Mutating a minibinder against a Tn5 transposase dimerisation domain

This site mixes nonpolar helix surfaces with charged side chains and proline-containing loops, so a binder has to cover the greasy parts without burying charges that lack partners. The target is a Transposase Tn5 dimerisation domain-containing protein from Gammaproteobacteria.

Target sequence: MLARECPDASCHIVFTEEEWKVAYMMAHHKKPPNKPIPLSKMLNLIAQFGGYLNRKNDGEPGPTAIWIGLQRLRNFIKAKNVYDGISI

Starting binder, 71 residues: DEEEERFIKRVILLIILKYLLKIIEIIKKAEEEGGEGSEERAIREVIKVLKKLIRSLEEFYEYVEEKRRRQ

Folding the sequences together gives this model.
Amino acid sequence: MLARECPDASCHIVFTEEEWKVAYMMAHHKKPPNKPIPLSKMLNLIAQFGGYLNRKNDGEPGPTAIWIGLQRLRNFIKAKNVYDGISI
Amino acid sequence: DEEEERFIKRVILLIILKYLLKIIEIIKKAEEEGGEGSEERAIREVIKVLKKLIRSLEEFYEYVEEKRRRQ
Repeated sequence: MLARECPDASCHIVFTEEEWKVAYMMAHHKKPPNKPIPLSKMLNLIAQFGGYLNRKNDGEPGPTAIWIGLQRLRNFIKAKNVYDGISI
Repeated sequence: DEEEERFIKRVILLIILKYLLKIIEIIKKAEEEGGEGSEERAIREVIKVLKKLIRSLEEFYEYVEEKRRRQ
């Protein structure tokens, strides 16, 4: 079995470094890698933030899960930036 | 194939929704602030976001086309 290699495109074509690193840290509670993650992984992280559980018969994540997940990611970033700005 | 096509559609949806969320926030901020010139500033900011949306879609489309050429 080969190493997990399934990226179609890098998420950097859509997301800034801050966006994908914050998403990674919120999902995994670990330091993010130095290179952008694949769009497929980013989509999955965002959908998870929106409540998509990848359960049996759930199919693909829908617009509502993606929408809510994007809103939550933006809020995570806002909170981080407020914290960083206060801790001068 | 069909699974790849569904994934591509979901990525396009992700891209559109990401920039749509930004546009909505720009409009809401303009309504809250009001004042002279707020509508013009909001329109200029929305146009900037739309240009980014188009660029992101173009880059993704180029990636998909290049991947299909290798097949």

Every structure and outcome here is computed, and none rests on a binding measurement. Each trial mutates the parent, meaning the best design so far.

1. R10L replaces a first-helix arginine that rests against target Glu60 and hydrogen-bonds to the Pro61 backbone. Modeling suggests that the binder gains affinity, and this variant becomes the parent. Leucine gives up the hydrogen bond but keeps both neighbors and reaches target Leu43, so added nonpolar contact probably outweighs the loss.

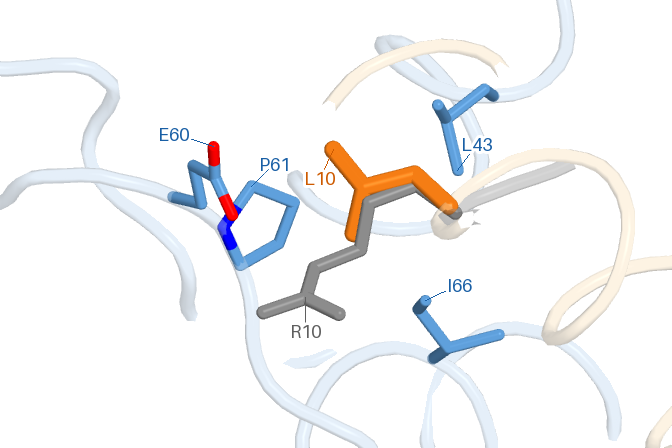
R10L near target Leu43, Glu60 and Pro61, with the old side chain gray, the new one orange and target residues blue. Each close-up shows one of several predicted models, with close polar atoms joined by dashes; the text counts only contacts that most of the models share.

2. L10N, L14A, E25H and Q71M come together. Binder Leu10 touches target Leu43, Glu60 and Pro61; Leu14 sits among target Phe15, Leu43, Ile46 and Leu70; Glu25 pairs with target Arg74; and the terminal Gln71 has no lasting contact. The variant is predicted to be the weaker binder and is dropped. Asn10 hydrogen-bonds to the target backbone but loses Leu43, Ala14 only grazes its pocket, and His25 trades a salt bridge for a hydrogen bond. Any of these could contribute.

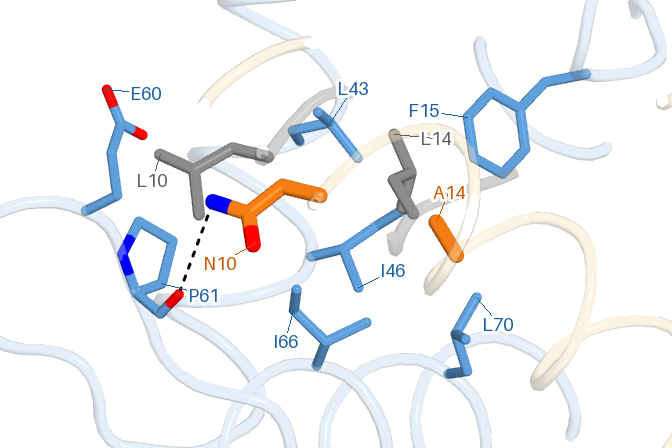
L14A and L10N among target Phe15, Leu43, Ile46, Pro61 and Leu70.

3. K18Y replaces a first-helix lysine that lies along target Val14, Phe15 and Leu70, hydrogen-bonds to the Val14 backbone and forms a salt bridge with Glu19. With tyrosine introduced, predicted affinity falls sharply, and the parent stays. No reliable binding arrangement emerges. A rigid, neutral ring presumably cannot replace a flexible chain that is nonpolar along its length and charged at its tip.

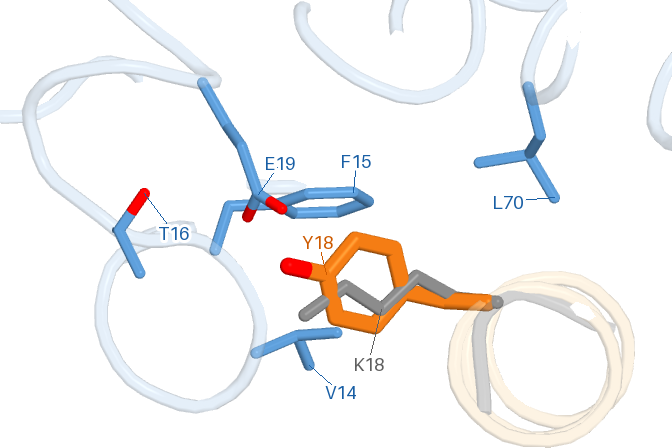
K18Y, laid onto the parent's complex, near target Val14, Phe15, Glu19 and Leu70.

4. E4L and K9R alter the first helix, Y63V and K67A the second. Of the old residues, only Tyr63 holds a steady contact, with target Ala9. Modeling suggests a gain in affinity, and all four are carried forward. Binder Leu4, Val63 and Ala67 now meet target Pro7, with Leu4 also on Cys6 and Val63 still on Ala9, while Arg9 brushes target Glu60. A nonpolar cradle for the proline is a plausible cause, though no single mutation can be credited.

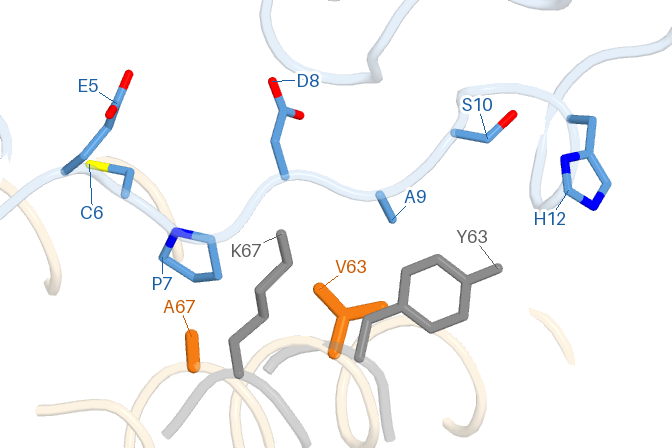
Y63V and K67A beside target Cys6, Pro7, Asp8 and Ala9.

5. R6K and E59L change the binder's Arg6, which forms a salt bridge with target Glu60, and its second-helix Glu59, which rests on target Ile13. The variant is predicted to be neither stronger nor weaker, so the parent remains. Both contacts persist, but the salt bridge goes. That pair may be worth little, or Leu59 may compensate.

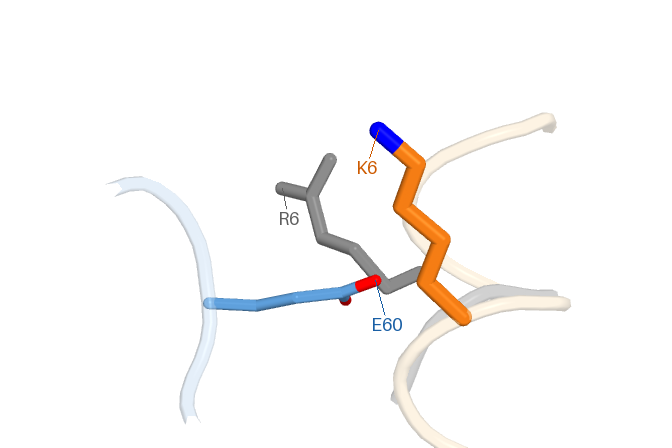
R6K beside target Glu60.

6. L4H, L10V, L13V and I15M all lie in the first helix. The old residues touch, respectively, target Cys6 and Pro7; Leu43, Glu60 and Pro61; Pro63 and Ile66; and Val14. With these introduced, expected affinity drops steeply, and the set is discarded. The complex cannot be modeled with confidence. Valines have less reach than leucines and suit helices less well, but the cause is unresolved.

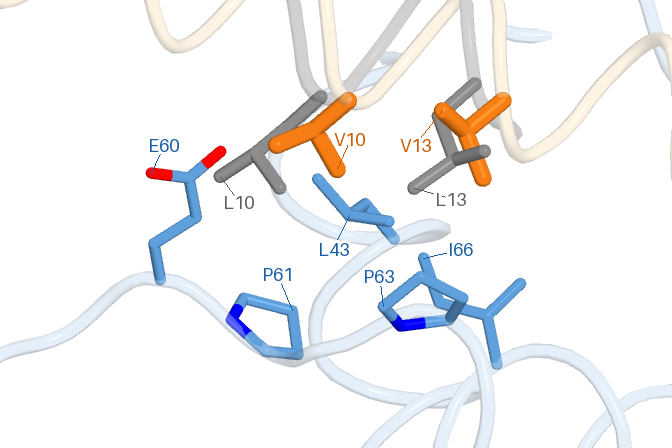
L10V and L13V near target Leu43, Pro61, Pro63 and Ile66.

7. L4V and L14T shorten the binder's leucine on target Cys6 and Pro7 and its leucine among target Phe15, Leu43, Ile46 and Leu70. Modeling suggests a large loss of affinity, and neither is kept. No dependable complex is found. Threonine is the likelier culprit, since it would underfill a nonpolar pocket and bring a hydroxyl into it.

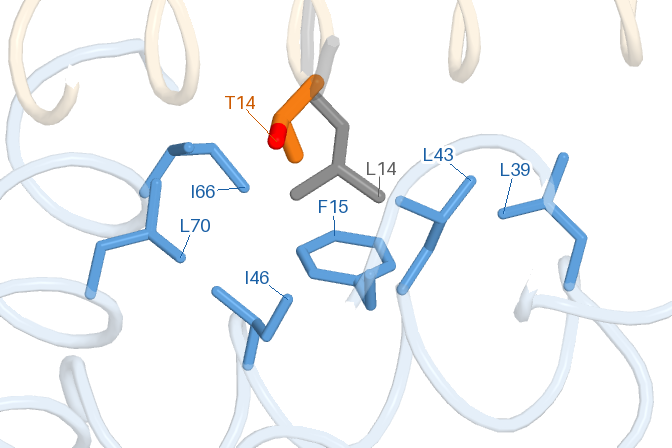
L14T among target Phe15, Leu43, Ile46 and Leu70.

8. L17I and L21N change two first-helix leucines flanking target Trp67. Leu17 also touches target Pro63 and Ile66, and Leu21 touches Leu70 and Gln71. The variant is predicted to bind far more weakly and is set aside. Ile17 exchanges Pro63 for Leu70, while Asn21 only skims its neighbors. A small amide probably covers the tryptophan poorly, though the isoleucine may share the cost.

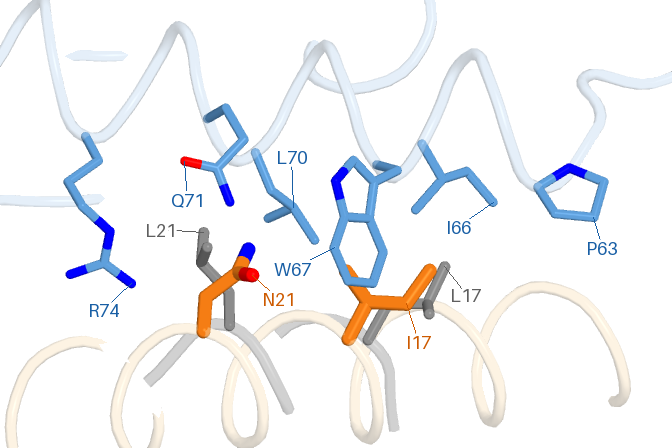
L17I and L21N around target Pro63, Trp67, Leu70 and Gln71.

9. F7E and K18V remove the binder's ring on target Cys6 and Ser40 and its lysine linked to target Val14 and Glu19. With both introduced, computed affinity falls a long way, and the parent stands. The binder docks differently, with Glu7 pairing with target Arg74 and Val18 grazing target Leu43. The new salt bridge apparently cannot repay the loss of the original arrangement.

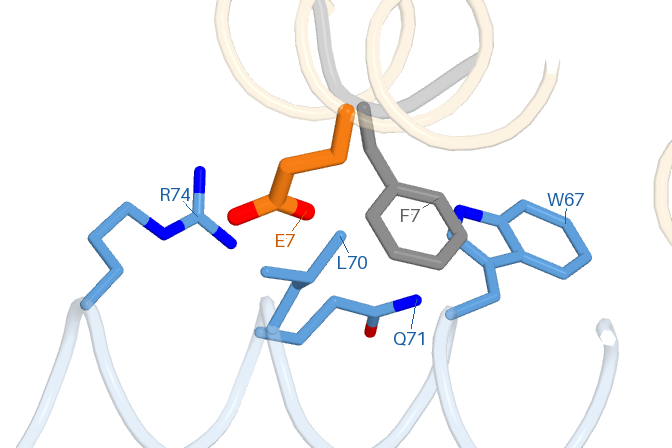
F7E near target Trp67, Leu70 and Arg74, with the parent laid onto the variant's complex.

10. K18Y is tried on the current parent, where the lysine still engages target Val14, Phe15, Glu19 and Leu70. Modeling again suggests a severe loss of affinity, and the lysine stays. The binder finds no credible placement, so the contacts gained around target Pro7 do not seem to cover for this mutation.

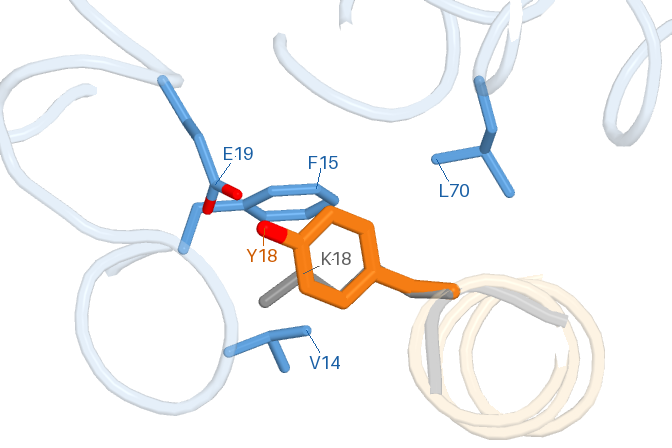
K18Y, superimposed on the parent's complex, beside target Val14, Phe15, Glu19 and Leu70.

11. E3L and F60G replace the binder's Glu3, which has no steady partner, and its second-helix Phe60, which lightly touches target Ile13 and Leu39. The variant is expected to be much the weaker binder and is not kept. Its placement is uncertain, and the old contacts explain little. Glycine may destabilize the helix or leave a gap within the binder.

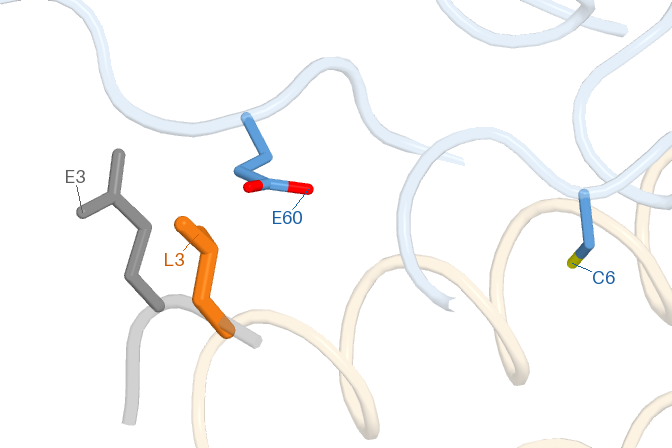
E3L near target Cys6 and Glu60.

12. L4A and L17I change the binder's leucine on target Cys6 and Pro7 and its leucine on target Pro63, Ile66 and Trp67. With the pair introduced, predicted affinity falls, and the parent is retained. Ala4 loses Pro7, although other binder residues close in on it, and Ile17 keeps its partners and adds Leu70. The contacts do not settle the cause, but isoleucine's branched shape may fit less well.

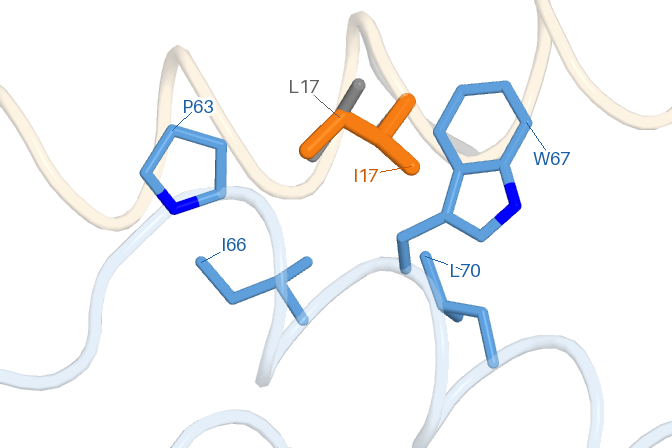
L17I among target Pro63, Ile66, Trp67 and Leu70.

13. L4V and K22L replace that same Leu4, on target Cys6 and Pro7, and a first-helix lysine with no lasting contact. Modeling suggests that affinity rises, and both pass into the new parent. Val4 only brushes target Glu5 and Pro7, and Leu22 only brushes target Arg74. However, binder Phe7, Ile8 and Leu21 gain target Asp8, Pro7 and Arg74, respectively, so the benefit may be indirect. Valine's tolerance here also points to L14T as the problem in trial 7.

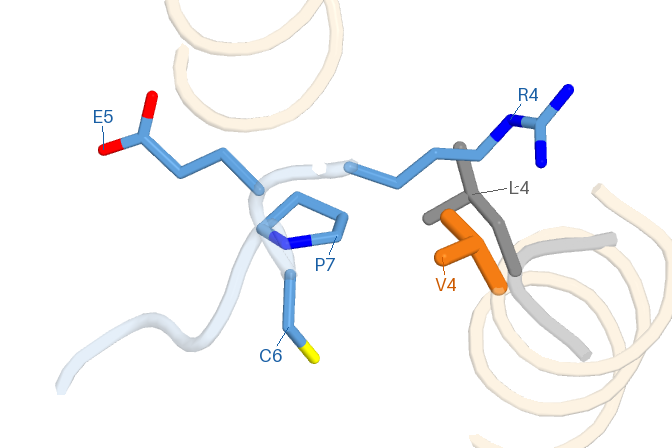
L4V beside target Glu5, Cys6 and Pro7.

14. L10Y and F60R change the binder's leucine on target Leu43, Glu60 and Pro61 and its phenylalanine on target Ile13. The variant is predicted to be far weaker and is dropped. Tyr10 hydrogen-bonds to target Glu60 and the Pro61 backbone, and Arg60 to the Ile13 backbone, but binder Phe7 loses target Asp8 and Ser40, and Ile8 loses Pro7. Tyrosine's bulk or the missing phenylalanine may unsettle that end of the interface.

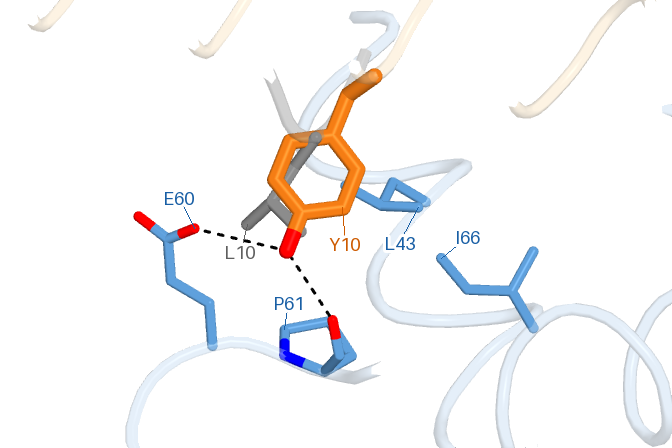
L10Y among target Leu43, Glu60, Pro61 and Ile66.

15. F7Y adds a hydroxyl to the binder's ring on target Cys6, Pro7, Asp8 and Ser40. With it introduced, modeled affinity holds steady, and the parent is unchanged. Tyrosine hydrogen-bonds to Asp8 and keeps Ser40 but leaves Cys6 and Pro7, which looks like an even trade.

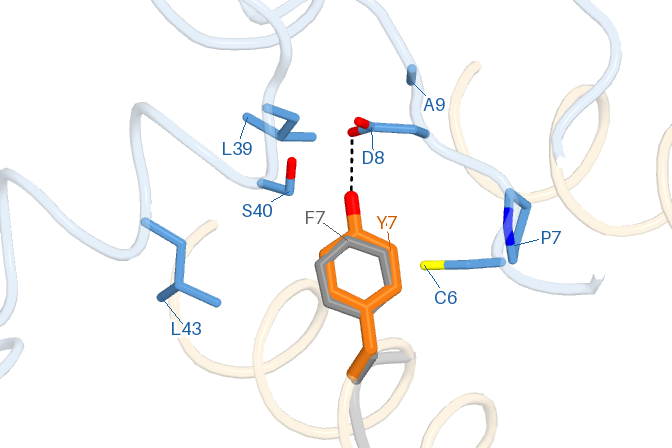
F7Y near target Cys6, Pro7, Asp8 and Ser40.

16. D1S, L13T, L20G and E32A come together. Binder Leu13 touches target Pro63 and Ile66, Leu20 touches target Trp67, and the other two have no steady partners. Modeling suggests that the binder retains its affinity, and the parent stays. Thr13 keeps only Pro63, and Gly20 hardly reaches Trp67, so these two leucines appear less important than their contacts imply.

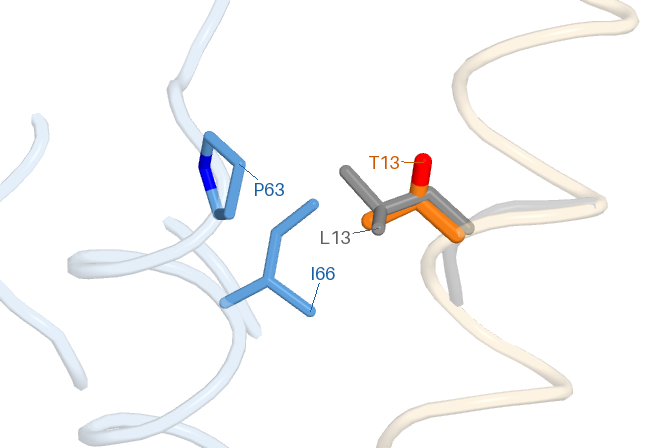
L13T beside target Pro63 and Ile66.

17. D1S, L10Q, Y19F and E62R are combined. Binder Leu10 lies on target Leu43, Glu60 and Pro61, Tyr19 skims target Ile13 and Val14, and the others make no lasting contact. The variant is predicted to be about equal to the parent and is not adopted. Gln10 still reaches Leu43 and hydrogen-bonds to the Pro61 backbone, suggesting that a polar side chain of suitable length can serve here.

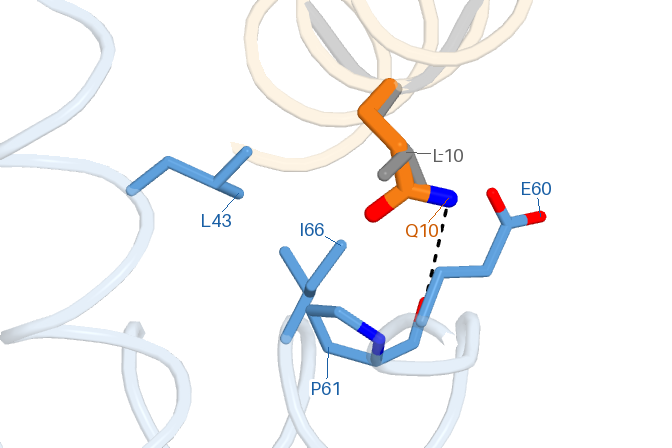
L10Q among target Leu43, Glu60 and Pro61.

The best design is the parent from trial 13, carrying E4V, K9R, R10L, K22L, Y63V and K67A. Its interface is confidently modeled, and it is predicted to bind far better than the start.

Final sequence: DEEVERFIRLVILLIILKYLLLIIEIIKKAEEEGGEGSEERAIREVIKVLKKLIRSLEEFYEVVEEARRRQ

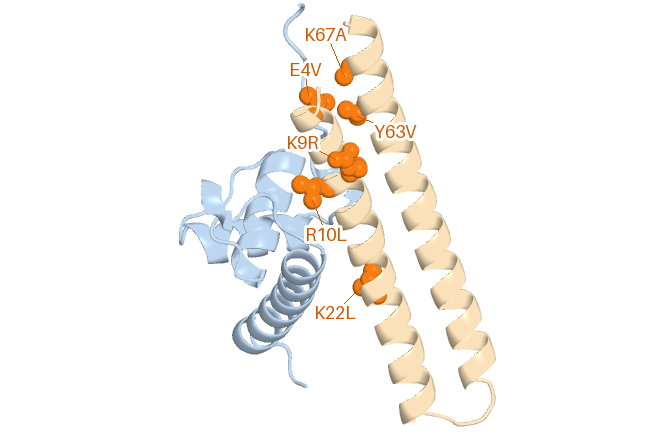
The final complex, with the target pale blue, the binder pale orange and side chains that differ from the start as orange spheres.

The predictions favor a nonpolar first-helix face, with Leu14 in the target's pocket of Phe15, Leu43, Ile46 and Leu70, and Leu17 and Leu21 against target Trp67. They favor Lys18 for target Glu19 and the Val14 backbone, leucine or possibly glutamine at binder position 10 to reach target Leu43, and an aromatic ring at position 7. Around target Pro7, they favor compact nonpolar residues at binder positions 4, 63 and 67, while positions 13 and 20 appear more forgiving.

The clearest thing to avoid is tyrosine at binder position 18. The predictions also disfavor small or polar residues at 14 and 21, isoleucine at 17 and replacing Phe60, although those mutations appear only in combinations. Extra hydrogen bonds or salt bridges bring no predicted gain where they come with lost nonpolar contact.